# Substitutions in a minibinder against a Salinisphaera CENP-V/GFA protein

The target was a CENP-V/GFA domain-containing protein from Salinisphaera, and the binder was a 94-residue minibinder. All structures and binding outcomes here were predictions, with no experimental measurements behind them.

Target sequence: MATVYELSCDCGAIRLTARDAPIRSTYCHCESCRELYGVEVLSASAWPNDAVKRTVSGEATLIGHRLAGRRMWRYHCSECGRLMHGRNRDGDIVIPNERFREAAGGRLPDAVAPAAHWFYNQRVLDIGDDLPKHAADNRGDTPADTPEG

Starting binder: MKEKYEIAKKLYELQKSGKISFAEATKYIYKVAEKYKNDKKFAKYVLKILIKLIKNKKGYLGGYGLRKIIKIIRPYLNPEEKKELREAMIENAN

The two are predicted to dock like this:
């Protein structure tokens, strides 16, 4: 059975439909993620591009930005300003897990639960869970935008 | 009362001069806007400040503060004000 997640921005004009399962889910401690999302650690999942449908309504659009010299695109709702997702250099759609938790009534679905901490050497908060904690990422490519790029 | 207007204006000036980032400015403006969230007149002023911030920083709309400010002020906005905000954000990307 295919699992479908229906996510929306704050105003409802942008919806994301994510299907099945993420490629991975992580806590990212990098400075970029903390600043862009306004968190001390970002819980986010990476999804295949074709697993995520983006639907806009009315006069809304997703506004894409990419800083010069950086690889990840960031997409905002034109109505409420919410940063809905990123798109990394591999074309994966990076969704903040807060959206899945909100859509599920406050509990994060097990299928998107983070399995590791990445960029733990950049942390501003010590985490006492049992998950692996990597000083950088564990695969060489990361959904998070980093200064080393 | 008038202190809240001065704080918001100063944060814009710091961002305009490059002393703080867009993300920092919107984070702090969000804190002021939330403190006075029931003040419709201040919400309209925050809209004007936010549009100025957006117009001054091309190619960057990141940060937690942007969406949080909009969530507070948007219920007070008429359709023309919502259009102005949307157009400012779209122009920022171009």
């Amino acid at each position: 059975m295919a699992t479908v997640y229906e996510l929306s921005c704050d105003c409802g004009a942008i919806r994301l439909t994510a299907r099945d399962a993420p490629i991975r889910s992580t806590y990212c401690h990098c400075e970029s993620c903390r600043e862009l999302y306004g968190v001390e650690v970002l819980s986010a999942s990476a999804w295949p591009n074709d697993a995520v449908k983006r639907t806009v309504s009315g006069e809304a659009t997703l506004i894409g930005h990419r800083l010069a010299g950086r690889r990840m695109w960031r997409y905002h709702c034109s109505e409420c300003g919410r940063l809905m997702h990123g798109r990394n250099r591999d074309g994966d759609i990076v969704i903040p897990n807060e959206r899945f938790r909100e859509a599920a009534g406050g509990r994060l679905p097990d299928a998107v639960a983070p399995a590791a901490h990445w960029f733990y050497n950049q942390r501003v908060l010590d985490i006492g869970d049992d998950l692996p904690k990597h000083a950088a990422d564990n695969r060489g490519d990361t959904p998070a935008d980093t200064p080393e790029g | 009362m008038k202190e809240k207007y001065e704080i918001a204006k100063k944060l814009y000036e710091l961002q305009k001069s490059g002393k703080i980032s867009f993300a920092e400015a919107t984070k702090y403006i969000y804190k002021v806007a939330e403190k006075y969230k029931n003040d419709k007149k201040f919400a309209k002023y925050v809209l004007k400040i936010l549009i100025k911030l957006i117009k001054n920083k091309k190619g960057y709309l990141g940060g937690y503060g942007l969406r949080k400010i909009i969530k507070i002020i948007r219920p007070y906005l008429n359709p023309e004000e919502k259009k102005e905000l949307r157009e400012a954000m779209i122009e920022n990307a171009n």

The site on the target included a helical edge at E35–Y37, a strand surface around I63, H65 and H76, and loops carrying D10, E59 and S78–R82. The binder initially met the helical edge with residues 21, 23 and the stretch from 60 to 64, while its helices 4 and 5 lay against the loops.

Each mutant was made from and compared with the best design so far, called the template.

## Helices 4 and 5 and the binder's tail

With I70W+R74Q+R86D, predicted binding suffered severely. In the template, binder I70 rested on target C80, R74 formed a salt bridge with target E79, and R86 paired with both E59 and E79. The mutant could not be placed reliably. Removing two positive charges and facing the glutamates with an aspartate probably hurt, although the bulky tryptophan may have contributed.

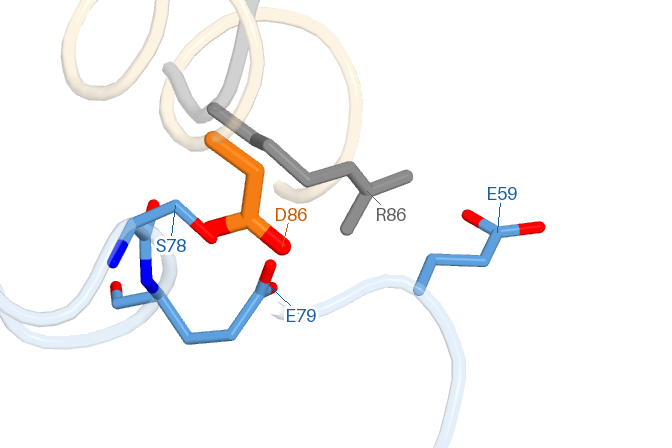
R86D near target E59, S78 and E79, with the mutant laid onto the template's pose (old side chain gray, new orange, target residues blue). Each close-up shows one of several predicted models, with close polar atoms joined by dashes; the discussion ignores those that don't recur across predictions.

For the K71R+R74K+I90L mutant, computed affinity declined sharply. Binder K71 had only grazed target D10, while R74 had paired with target E79 and I90 had covered target T61 and I63. Again, no dependable binding mode emerged. All three substitutions preserved charge or hydrophobicity, suggesting that side-chain shape mattered at one or more of these positions.

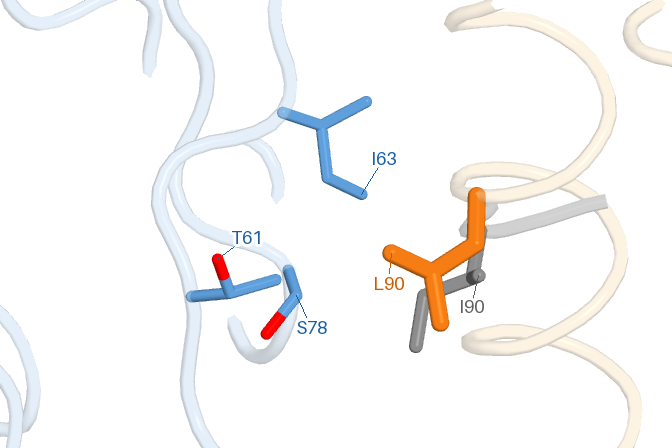
I90L beside target T61, I63 and S78.

The A93N mutant was compared with the template, and its predicted binding was judged about equivalent. Alanine in the binder's tail had skimmed target I63–H65. Asparagine leaned on I63 and hydrogen-bonded to the G64 backbone, a gain perhaps offset by the cost of removing water from its amide. It was not retained.

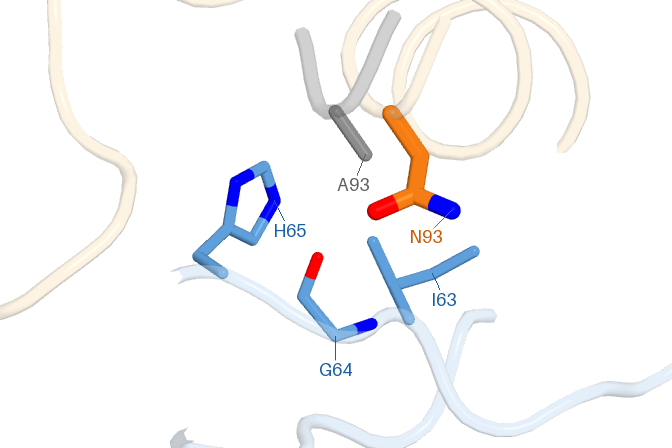
A93N beside target I63, G64 and H65.

When R67H was introduced, the predicted verdict was improvement. The binder's arginine had formed a salt bridge with target D10 but also sat close to the positive target R82. Histidine hydrogen-bonded to D10 and fitted against target G81 and R82. Being mostly neutral, it plausibly relieved repulsion while keeping a polar link. Although binder L61 and L66 lost contact with target H65 and G81, respectively, this mutant became the template.

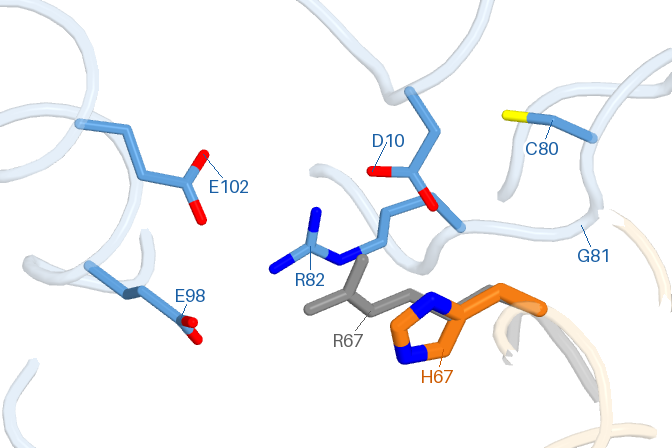
R67H among target D10, C80, G81 and R82.

## The loop before helix 4 and the flanking helices

The affinity prediction for G62Y+R74Y+I90Q was a steep decline from the template. Binder Y62 settled against target L36, which glycine had hardly reached, but L36 lost its contact with binder Y60 and its backbone hydrogen bond with binder G63. Y74 gave up the salt bridge and hydrogen bond to target E79, and Q90 kept target I63 but lost S78. Any of these changes could have contributed.

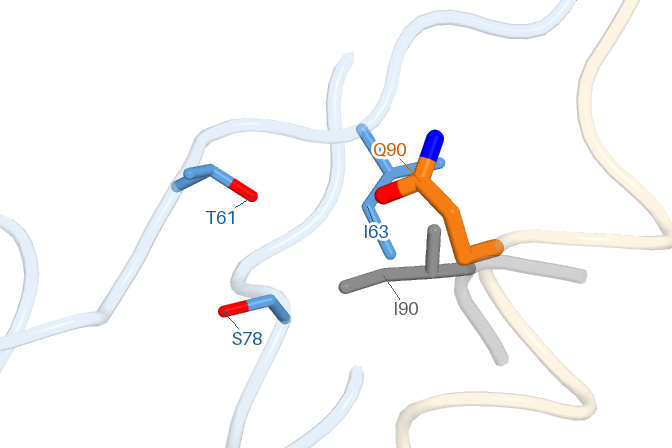
I90Q beside target T61, I63 and S78.

With Y60V, modelled binding was essentially unaffected. The binder's tyrosine had touched target L36, H65 and L67. Valine kept the latter two, and the backbone of binder L61 gained a hydrogen bond to H65. The aromatic ring seemed dispensable in this setting, though the template kept Y60.

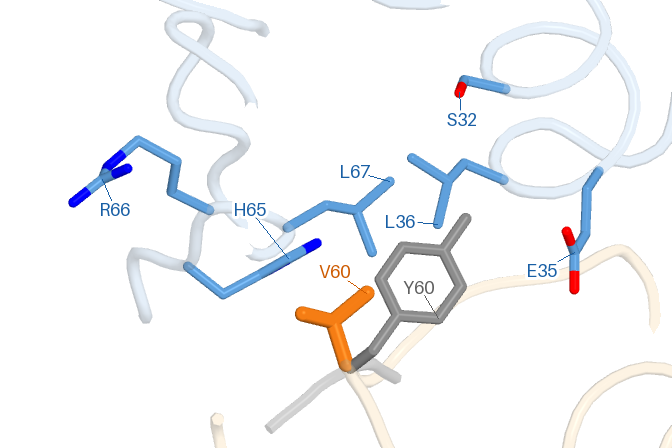
Y60V near target L36, H65 and L67.

For the L61H+G65M mutant, predicted affinity improved. Binder H61 made less contact with target H76 than leucine had, and M65 only brushed target G38, where glycine had made no lasting contact. Nearby, the backbone hydrogen bond to target L36 passed from binder G63 to Y64, which also gained packing against target E35 and L36. The benefit may have come from this loop rearrangement, but neither substitution was tested alone. Both entered the template.

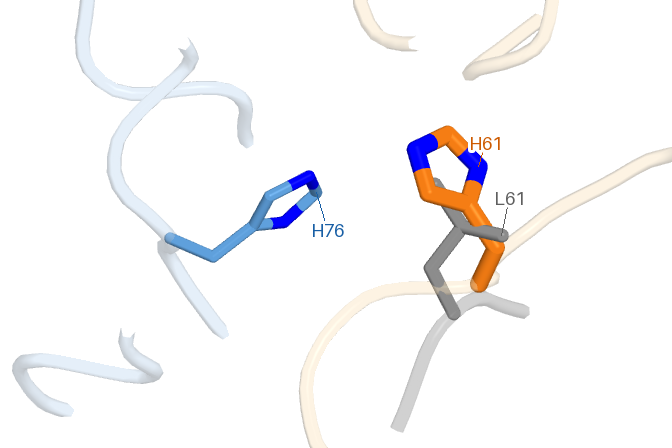
L61H beside target H76.

## The tail, helix 2 and helix 4

The R74E+L85I+A93G mutant was set against the template, and its computed binding was judged far worse. Binder R74 had paired with target E79, L85 had lightly touched the same residue, and the A93 backbone had hydrogen-bonded to target H65. No trustworthy complex was obtained, so repulsion between the new glutamate and E79 remained only a plausible explanation.

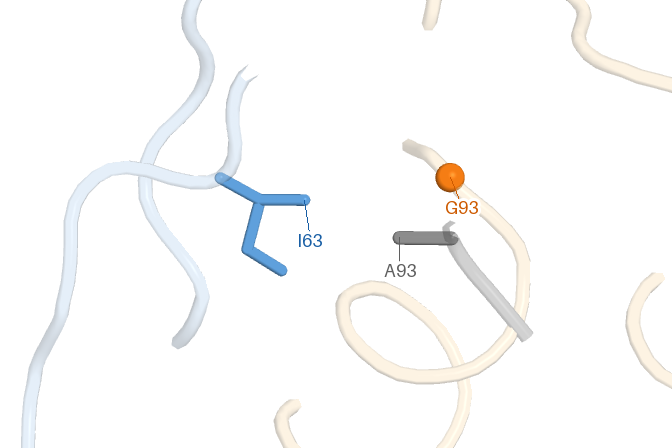
A93G near target I63, with the mutant laid onto the template's pose.

When A23I+A93N was introduced, the predicted verdict was impairment. Binder I23 lay against target E35, as alanine had. N93 exchanged a backbone hydrogen bond to target H65 for packing against I63, while binder M89 lost target E79 and G81. Since A93N alone had been neutral earlier, the cost could have come from I23 or from the tail fitting this template differently.

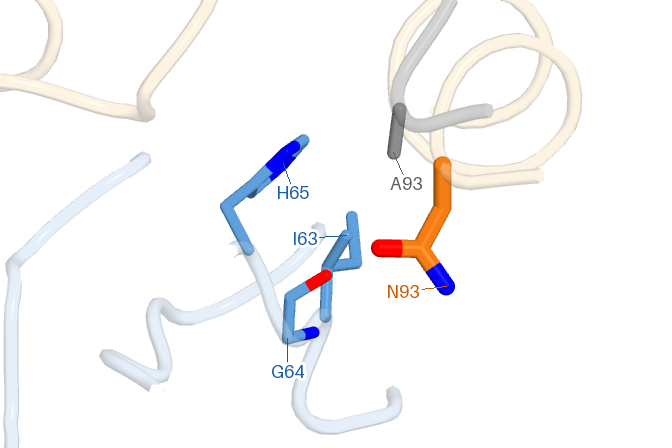
A93N with target I63, G64 and H65.

The affinity prediction for A23I+K41D+H67Y was an improvement over the template. Binder Y67 kept histidine's hydrogen bond to target D10 and its contacts with G81 and R82, and the larger ring also pressed against D10. I23 stayed on target E35, which gained a salt bridge from binder K27. Position 41 had no persistent target contact before or after. The tyrosine's fit and the new ion pair were reasonable explanations, though neither was isolated. All three substitutions were carried forward.

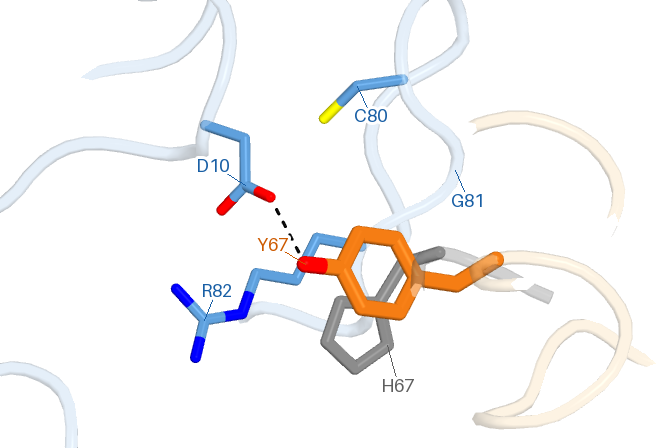
H67Y among target D10, C80, G81 and R82.

With A93Y, predicted binding suffered badly. Alanine had made only glancing contact with target I63–H65, whereas tyrosine packed against I63, as binder M89 now also did. These added contacts did not explain the loss.

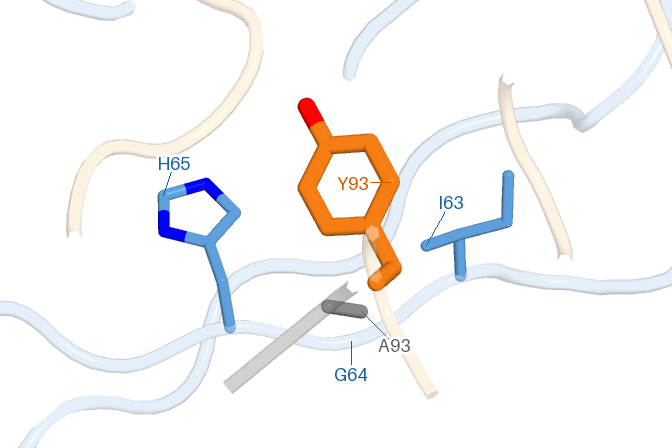
A93Y beside target I63, G64 and H65.

## Helix 4 and its neighbours

For the I23N+Y67H+R74N mutant, computed affinity fell steeply. Binder N23 replaced packing against target E35 with a hydrogen bond to its backbone, and the salt bridge from binder K27 disappeared. H67 kept the hydrogen bond to target D10 but lost the packing there. The short, neutral N74 scarcely reached target E79. Losing salt bridges in two parts of the site probably contributed.

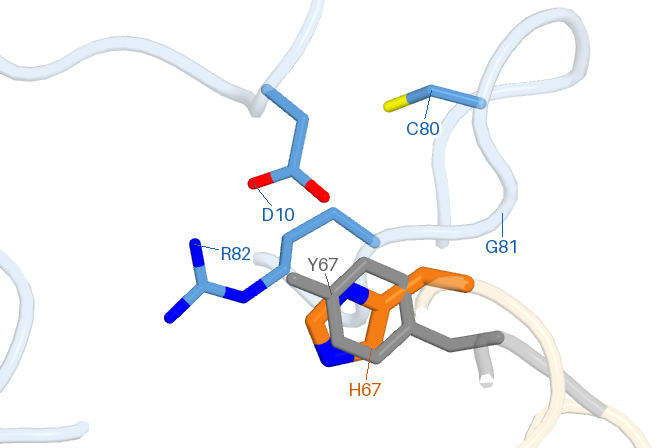
Y67H among target D10, C80, G81 and R82.

The Y64E+L66S mutant was weighed against the template, and its predicted binding was judged much worse. Binder E64 retained the backbone hydrogen bond to target L36 and contact with Y37 but lost G38. S66 gave up leucine's faint contact with target H76. Binder Y60 also replaced H61 against target L36 and L67. Exchanging two large, mostly hydrophobic side chains for polar ones may have unsettled the start of helix 4 and the adjoining loop.

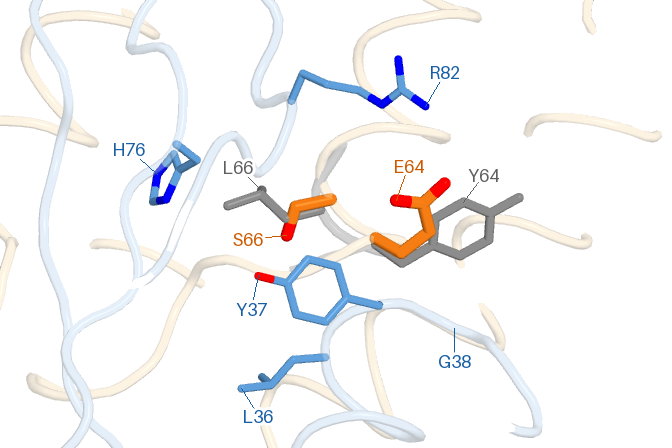
Y64E+L66S near target L36, Y37, G38, H76 and R82.

When H61F+Y67H+I70L was introduced, the modelled verdict was severe impairment. In this template, binder H61 nestled against target L36, H65 and L67, whereas phenylalanine merely grazed target I63. H67 and L70 kept their predecessors' partners, including target D10 and C80, respectively. The contacts pointed toward position 61, but a poorer fit along helix 4 could not be excluded.

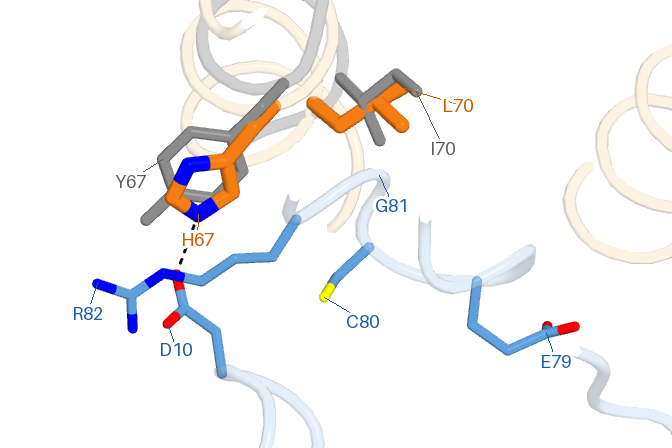
Y67H+I70L beside target D10 and E79–R82.

The affinity prediction for I23K+K27E+Y67R was a decline from the template. Binder K23 still rested on target E35, but the charge reversal at position 27 removed the salt bridge to it. R67 regained an ion pair with target D10, along with its closeness to the positive R82. This agreed with the earlier preference for histidine over arginine, although the helix 2 substitutions could also have been responsible.

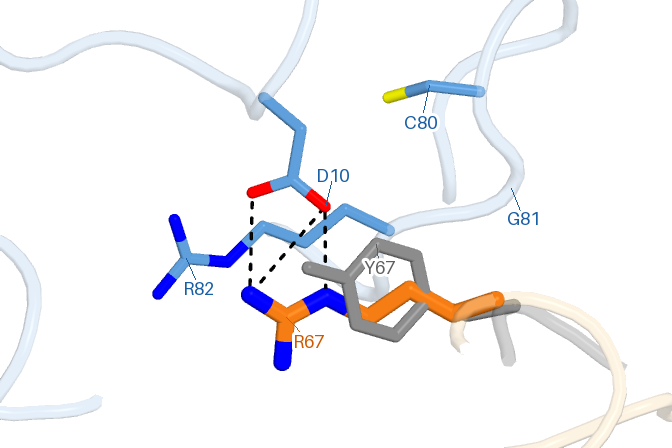
Y67R among target D10, C80, G81 and R82.

With Y67A+I90S, expected binding suffered. Binder A67 kept only target G81, losing both D10 and R82. S90 barely reached target T61 and I63, which isoleucine had covered. Both smaller side chains probably left the interface less well filled.

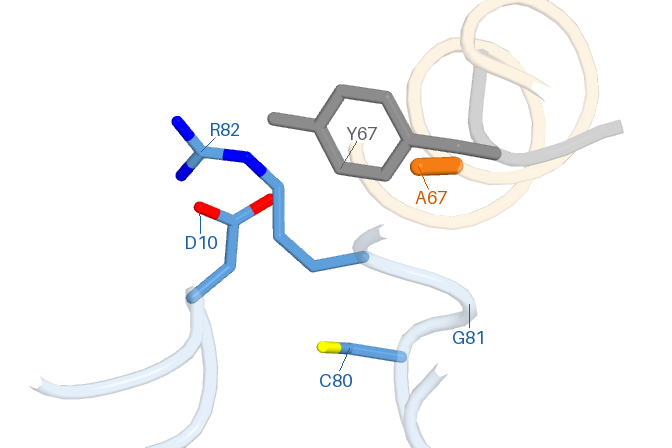
Y67A among target D10, C80, G81 and R82.

For the L66D+Y67G mutant, predicted affinity declined. Where leucine had just touched target H76, binder D66 formed salt bridges with target R82 and R99, hydrogen-bonded to R82 and L83, and lay against Y37. G67 made a backbone hydrogen bond with target G81 but lost D10, and binder H61 lost target L36 and H65. The new polar contacts apparently did not compensate for the missing ring, the loosened loop or the cost of glycine in a helix.

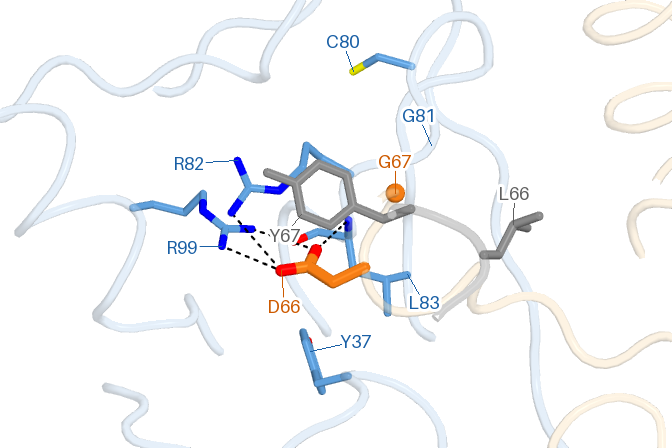
L66D+Y67G near target Y37, G81, R82, L83 and R99, with the template laid onto the mutant's pose.

## The whole interface

The best design carried A23I+K41D+L61H+G65M+R67Y relative to the start. It was predicted to bind far better than the starting binder, and its interface was modelled with confidence.

Final binder: MKEKYEIAKKLYELQKSGKISFIEATKYIYKVAEKYKNDKDFAKYVLKILIKLIKNKKGYHGGYMLYKIIKIIRPYLNPEEKKELREAMIENAN

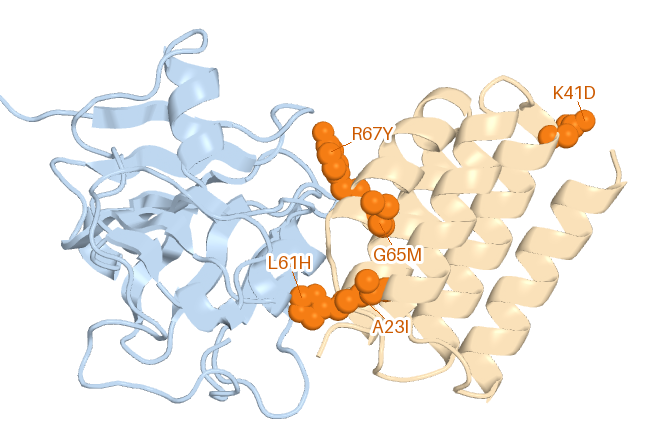
The final complex, with the target pale blue, the binder pale orange and side chains that differ from the start as orange spheres.

The predictions favored a neutral ring capable of hydrogen bonding at binder position 67, between target D10 and R82. Histidine outperformed arginine as a single substitution, and tyrosine appeared in the best combination. They also favored positive side chains facing the target's glutamates: binder K27 at E35, R74 at E79, and R86 at E59 and E79. Every mutant that replaced R74, even with lysine, fared far worse, though each carried other substitutions.

Elsewhere, the favored design placed the polar ring of binder H61 against target L36, H65 and L67, and the aromatic Y64 over target Y37 and G38, with its backbone bonded to L36. Hydrophobic binder residues I70, M89 and I90 covered target C80, S78 and the T61/I63 patch, respectively, while position 60 tolerated valine. The predictions argued against tyrosine at binder position 93, against combinations that put acidic residues opposite the glutamates or shrank position 67, and against those that made positions 64, 66 or 90 more polar, even when new hydrogen bonds or salt bridges appeared.